# Designing a minibinder for ribosomal protein bL25

The target is large ribosomal subunit protein bL25 from Geotalea daltonii.

Target sequence: MDQRILNVELRSKTGKGISRQLRRSESIPGVVYGKGIESVSVSLKTKELSNAIAGEGGRNHILTLKGGGSLDGQMVIVADLLQDSLKGLPLHVDLHKINLADKIKVKVKVNLVGTAAGVKEGGLLDFAMHEIEIECLPSHIPEHLDVDVTSLTLGHSIHIGDLKELPGIKVLGDPKASIISVLGRAKEEAAPVAEA

Starting binder sequence: GLSLEEKKKKYKEAYKEMMNFAYGLAKKGMSAKEIIENLSQFAKQKFGNYDIANTLESYKPQVSTPEQVIRILERYLKRQEKKYFKKLRKLQ

All structures and outcomes here are computational predictions, judged at the interface rather than measured.

## Round 1

What does p.Thr55Val do in the binder's third helix?

It is predicted to strengthen binding and becomes the template. Threonine only grazes target His130, whereas valine packs against it, so replacing a hydroxyl with a methyl probably suits the face of that ring. Binder Tyr59 also gains a hydrogen bond to the backbone of target Phe127, while binder Pro61 loses one to target Thr115.

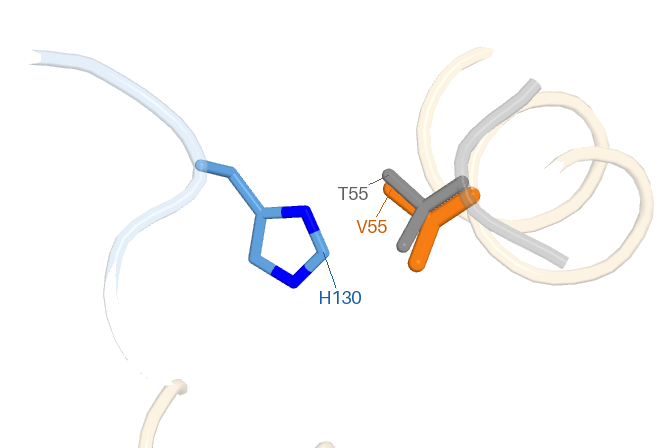
Close-up of p.Thr55Val by target His130, with the old side chain gray, the new one orange and target residues blue. Each close-up shows one of several predicted models, with close polar atoms joined by dashes; the text goes by what most predictions agree on, which may be fewer bonds.

## Round 2

How does p.Arg79Tyr fare in the fourth helix?

Computed binding goes down, so the template stays. Arginine forms a salt bridge with target Asp126 and packs on Ala128. Tyrosine instead rests against target Leu124, Asp126, Leu183, Glu188 and Pro192, but the binder shifts, and its Tyr11, Ala14 and Asn49 lose contact with target Leu86. The charge pair may help hold the binder in position.

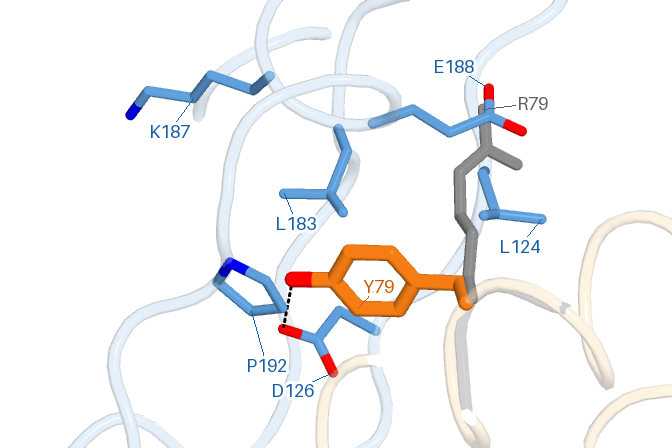
Close-up of p.Arg79Tyr with target Leu124, Asp126, Leu183 and Glu188, the old binder laid onto the new pose.

## Round 3

What follows from p.Leu91His, near the binder's C-terminus?

The design ranks about level with the template, which is kept. Histidine lies against target Leu82 and His92 just as leucine does, suggesting that this spot tolerates a more polar side chain. New hydrogen bonds from binder Pro61 and Arg75 bring no net gain.

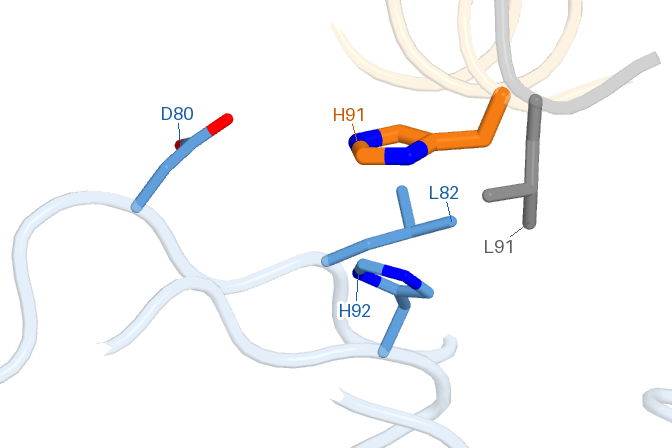
Close-up of p.Leu91His with target Asp80, Leu82 and His92.

## Round 4

What is the effect of p.Tyr59Arg in the third helix?

The variant is expected to be a far weaker binder and is dropped. Tyrosine packs on target Leu125 and Phe127 and hydrogen-bonds to the Phe127 backbone. With arginine, no reliable binding arrangement emerges, so its contacts are unknown. A flexible, charged side chain is probably a poor substitute for an aromatic ring on this hydrophobic patch.

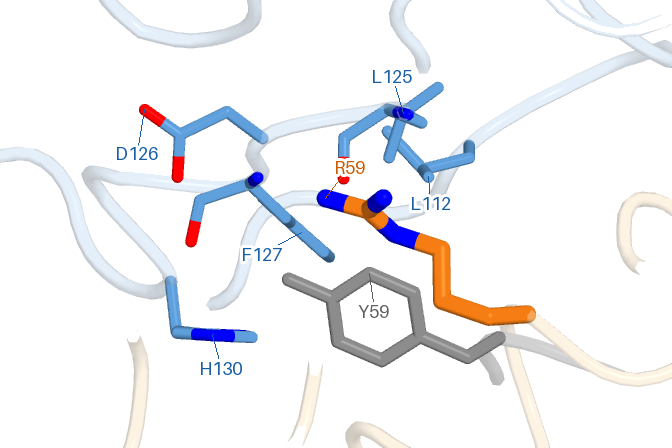
Close-up of p.Tyr59Arg with target Leu125 and Phe127, the variant laid onto the earlier design's pose.

## Round 5

How does p.Leu91Phe compare with the template?

Predicted binding is essentially unchanged, and leucine stays. The phenylalanine ring keeps the contact with target Leu82 and trades His92 for Asp80. Extra hydrophobic bulk seems to earn nothing at this end of the helix.

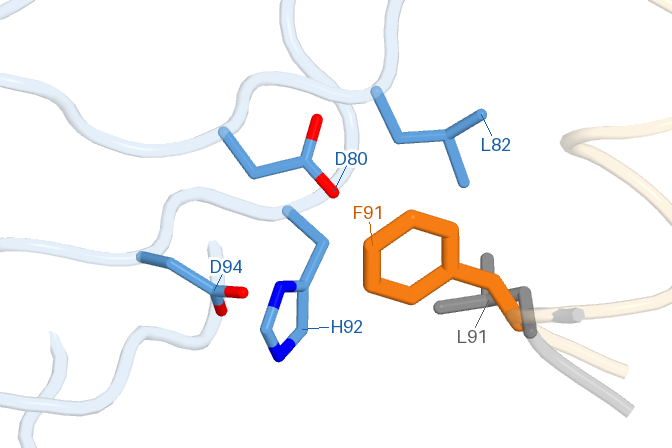
Close-up of p.Leu91Phe with target Asp80, Leu82 and His92.

## Round 6

What happens with p.Arg75Glu in the fourth helix?

This swap is predicted to weaken binding and is set aside. Arginine pairs with target Asp126, while glutamate finds no lasting partner. Reversing the charge removes the salt bridge and puts an acid near target Asp126 and Glu188, which may repel it.

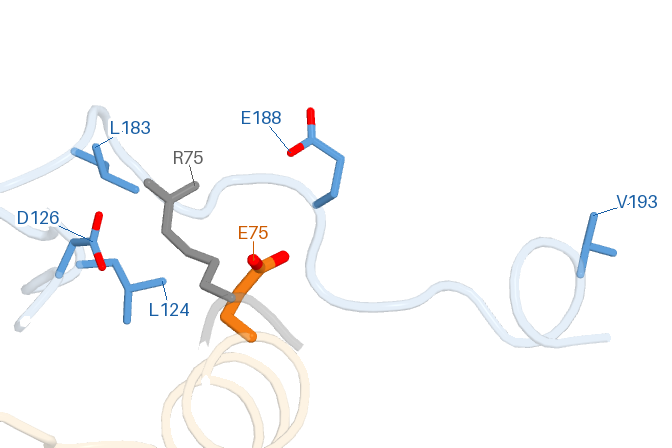
Close-up of p.Arg75Glu with target Leu124, Asp126 and Glu188.

## Round 7

Where does the pair p.Ile52Asn/p.Arg75Glu rank?

It ranks far lower than the template and is discarded. Ile52, in the binder's third helix, packs on target Leu86, but asparagine makes no stable contact, and Glu75 again forfeits the bridge to target Asp126. Binder Tyr11 and Asn49 also lose their contacts with Leu86. Since the drop exceeds that for p.Arg75Glu alone, the hydrophobic contact at position 52 probably matters too.

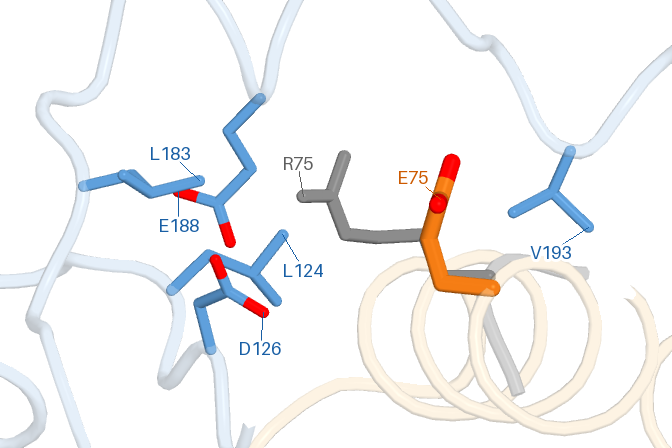
Close-up of p.Arg75Glu, one of this round's swaps, with target Leu124, Asp126 and Glu188.

## Round 8

What does p.Leu91Ala do?

Computed binding holds steady, and the template is retained. Alanine only brushes target Leu82, where leucine packs on both Leu82 and His92. With histidine, phenylalanine and alanine all comparable to leucine, position 91 appears to contribute little.

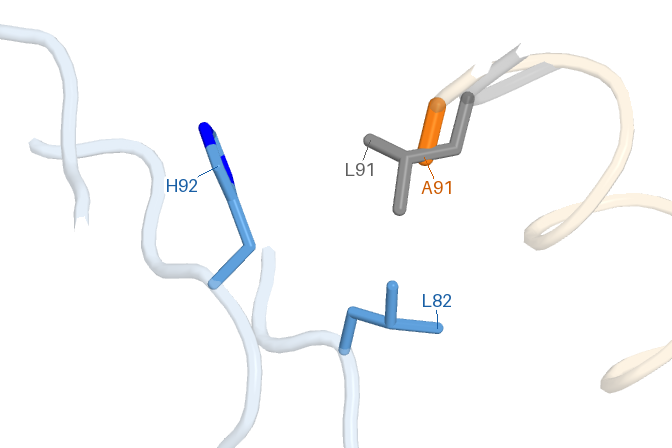
Close-up of p.Leu91Ala with target Leu82 and His92.

## Round 9

How does the design respond to p.Ser58Gln in the third helix?

It is predicted to bind more tightly and becomes the new template. Serine hardly reaches target Phe127. Glutamine packs on Phe127 and Asn111 and hydrogen-bonds to the backbone of Val110 and Leu112 in a target strand. Its length and its amide, both donor and acceptor, likely explain the gain, which comes despite a lost hydrogen bond from binder Gln68 to target Gly123.

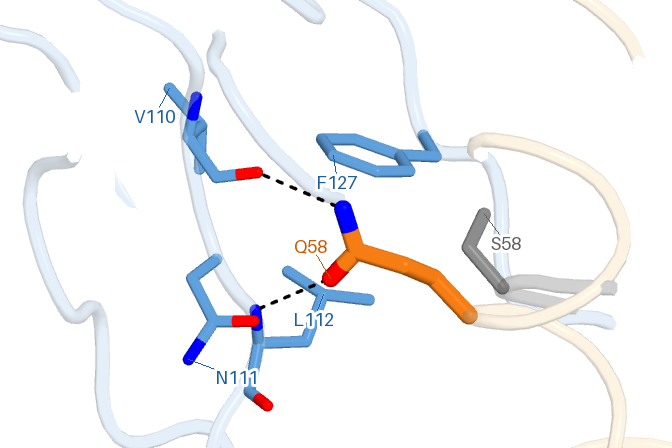
Close-up of p.Ser58Gln with target Val110, Asn111, Leu112 and Phe127.

## Round 10

What comes of p.Ala14Gly/p.Arg75Ile, in the first and fourth helices?

The pair makes no appreciable difference to predicted binding and is not carried forward. Glycine loses most of alanine's contact with target Leu86, and isoleucine merely skims target Leu124 and Asp126. The Arg75 salt bridge therefore looks dispensable here, suggesting that glutamate's earlier penalty owes more to its negative charge than to the missing bridge.

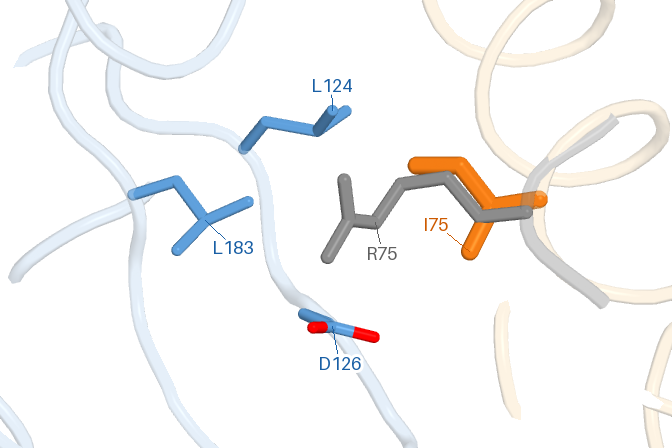
Close-up of p.Arg75Ile with target Leu124, Asp126 and Leu183.

## Round 11

How does p.Tyr15Phe/p.Arg79Met, also in the first and fourth helices, turn out?

Computed binding falls sharply, and the template stands. Tyr15 has only a marginal contact with target Leu86, and phenylalanine has no consistent one. Methionine packs on target Leu124 and Asp126 but cannot form arginine's salt bridge, and the binder docks differently. The swaps are not tested separately, though both replacements of Arg79 accompany a moved binder, again suggesting an anchoring role.

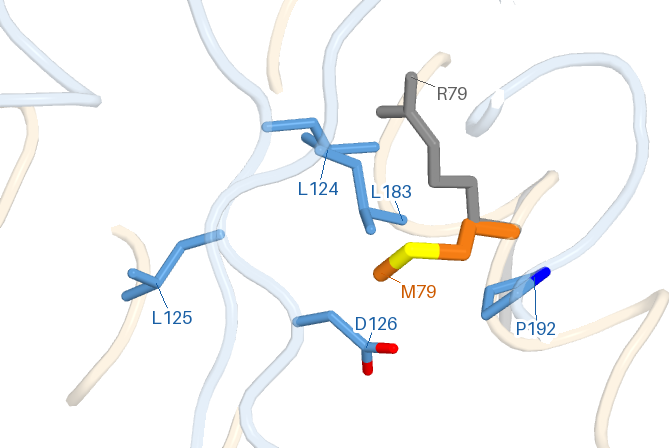
Close-up of p.Arg79Met with target Leu124, Asp126 and Leu183, the old binder laid onto the new pose.

## Round 12

What does p.Tyr11Glu change in the first helix?

The variant ranks much like the template, so tyrosine remains. Its ring packs on Ser85 and Leu86 in a target loop. Glutamate instead hydrogen-bonds to Ser85 but sits near the similarly charged target Asp84. The new bond may offset the lost packing and the repulsion.

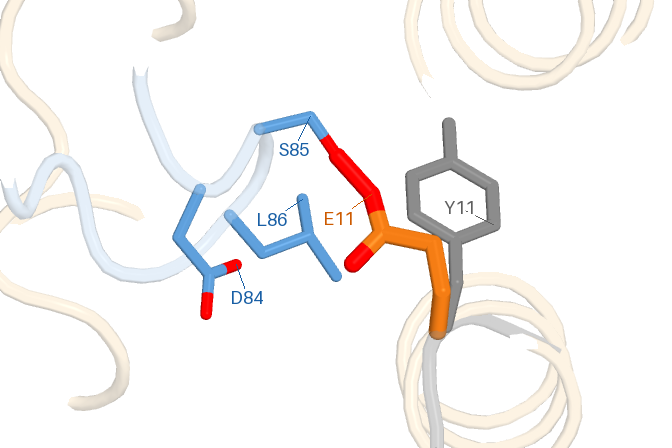
Close-up of p.Tyr11Glu with target Asp84, Ser85 and Leu86, the old binder laid onto the new pose.

## Round 13

What is the result of p.Ala14Asp/p.Phe47Leu, in the first and second helices?

This design is expected to be a stronger binder and takes over as the template. Aspartate keeps alanine's packing on target Leu86, adding a hydrogen bond to Ser85 and a salt bridge with Lys87. Leucine gives up phenylalanine's contact with Leu86, still packs on Lys87, and gains a main-chain hydrogen bond with target Gly88. Binder Gln68 also regains its bond to target Gly123. A closer polar match to the Ser85–Gly88 loop is a plausible cause, but neither swap can be credited alone.

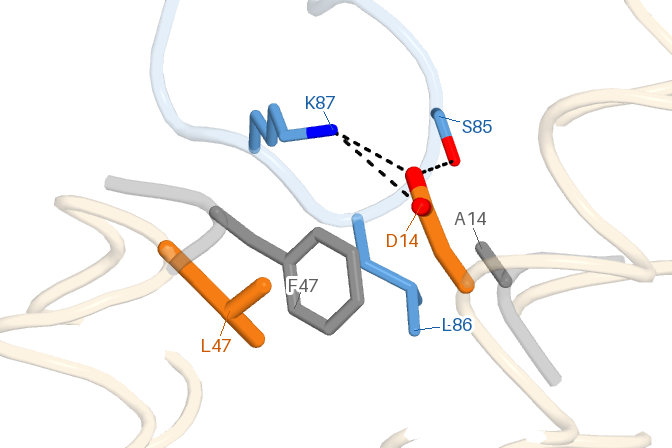
Close-up of p.Ala14Asp/p.Phe47Leu with target Ser85, Leu86 and Lys87.

## Round 14

How does p.Ile52Trp/p.Ile72Tyr fare in the third and fourth helices?

It is predicted to bind far more weakly and is left behind. In the template, Ile52 packs on target Leu86 and Ile72 on target Leu124. The variant cannot be placed on the target with confidence. Large rings may overfill these spaces, although either swap or both could be responsible.

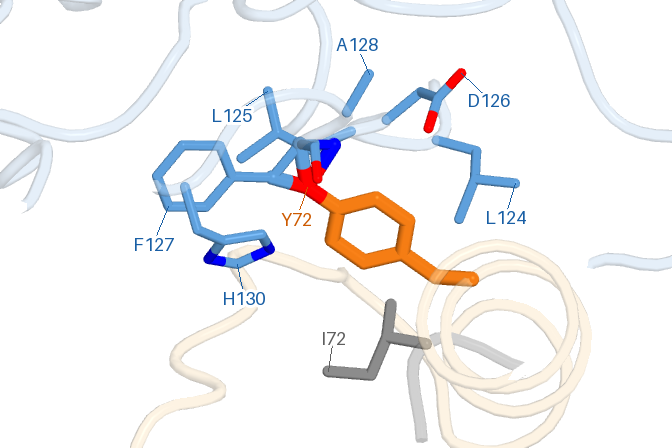
Close-up of p.Ile72Tyr with target Leu124, Leu125 and Phe127.

## Round 15

What does p.Gln62Tyr do in the third helix?

Computed binding barely moves, so glutamine is kept. It hydrogen-bonds to the backbone of target Gly114 and Ala116 and packs on Leu125. Tyrosine keeps the Gly114 bond and lies against target Leu112, Ala116, Val119, Leu125 and Val149. The wider packing may be cancelled by the lost Ala116 bond and by contacts that binder Gln58 and Gln68 give up.

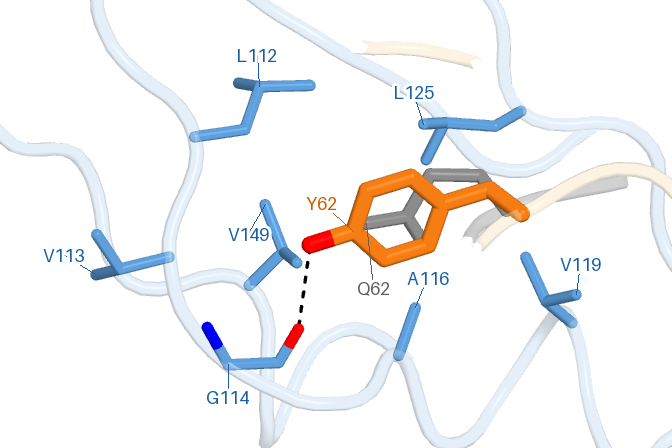
Close-up of p.Gln62Tyr with target Leu112, Gly114, Ala116, Val119, Leu125 and Val149.

## The final design

The best design comes from round 13 and carries p.Ala14Asp/p.Phe47Leu/p.Thr55Val/p.Ser58Gln. It is predicted to bind far more tightly than the starting binder, with a confidently modelled interface.

Final binder sequence: GLSLEEKKKKYKEDYKEMMNFAYGLAKKGMSAKEIIENLSQFAKQKLGNYDIANVLEQYKPQVSTPEQVIRILERYLKRQEKKYFKKLRKLQ

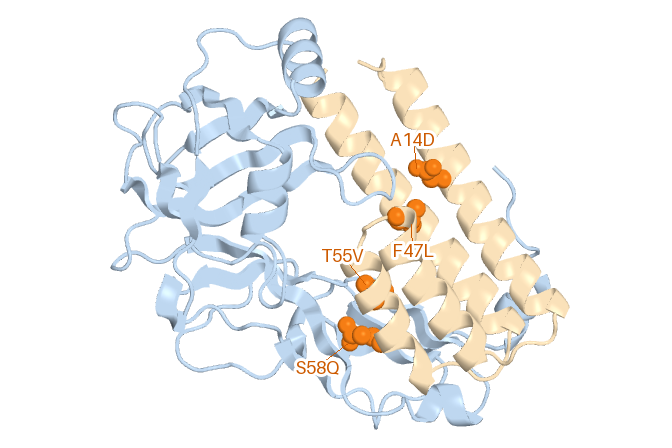
The whole final complex, with the target pale blue, the binder pale orange and side chains that differ from the start as orange spheres.

## What this target wants

The predictions favor a binder that holds two regions. Around target Val110–Leu112 and Leu124–His130, they favor an aromatic side chain at binder position 59, a small hydrophobic one at 55, a long amide reaching the target backbone at 58, and arginine at 79 to pair with target Asp126. At the target's Ser85–Gly88 loop, they favor an aliphatic residue at binder position 52 against Leu86, and aspartate at 14 together with leucine at 47.

Binder positions 11, 62 and 91 tolerate the swaps tried without gaining from them, and 75 appears to accept a neutral side chain. The predictions argue against an acid at 75, arginine at 59, uncharged replacements at 79, asparagine at 52, and bulky aromatics at 52 and 72 together.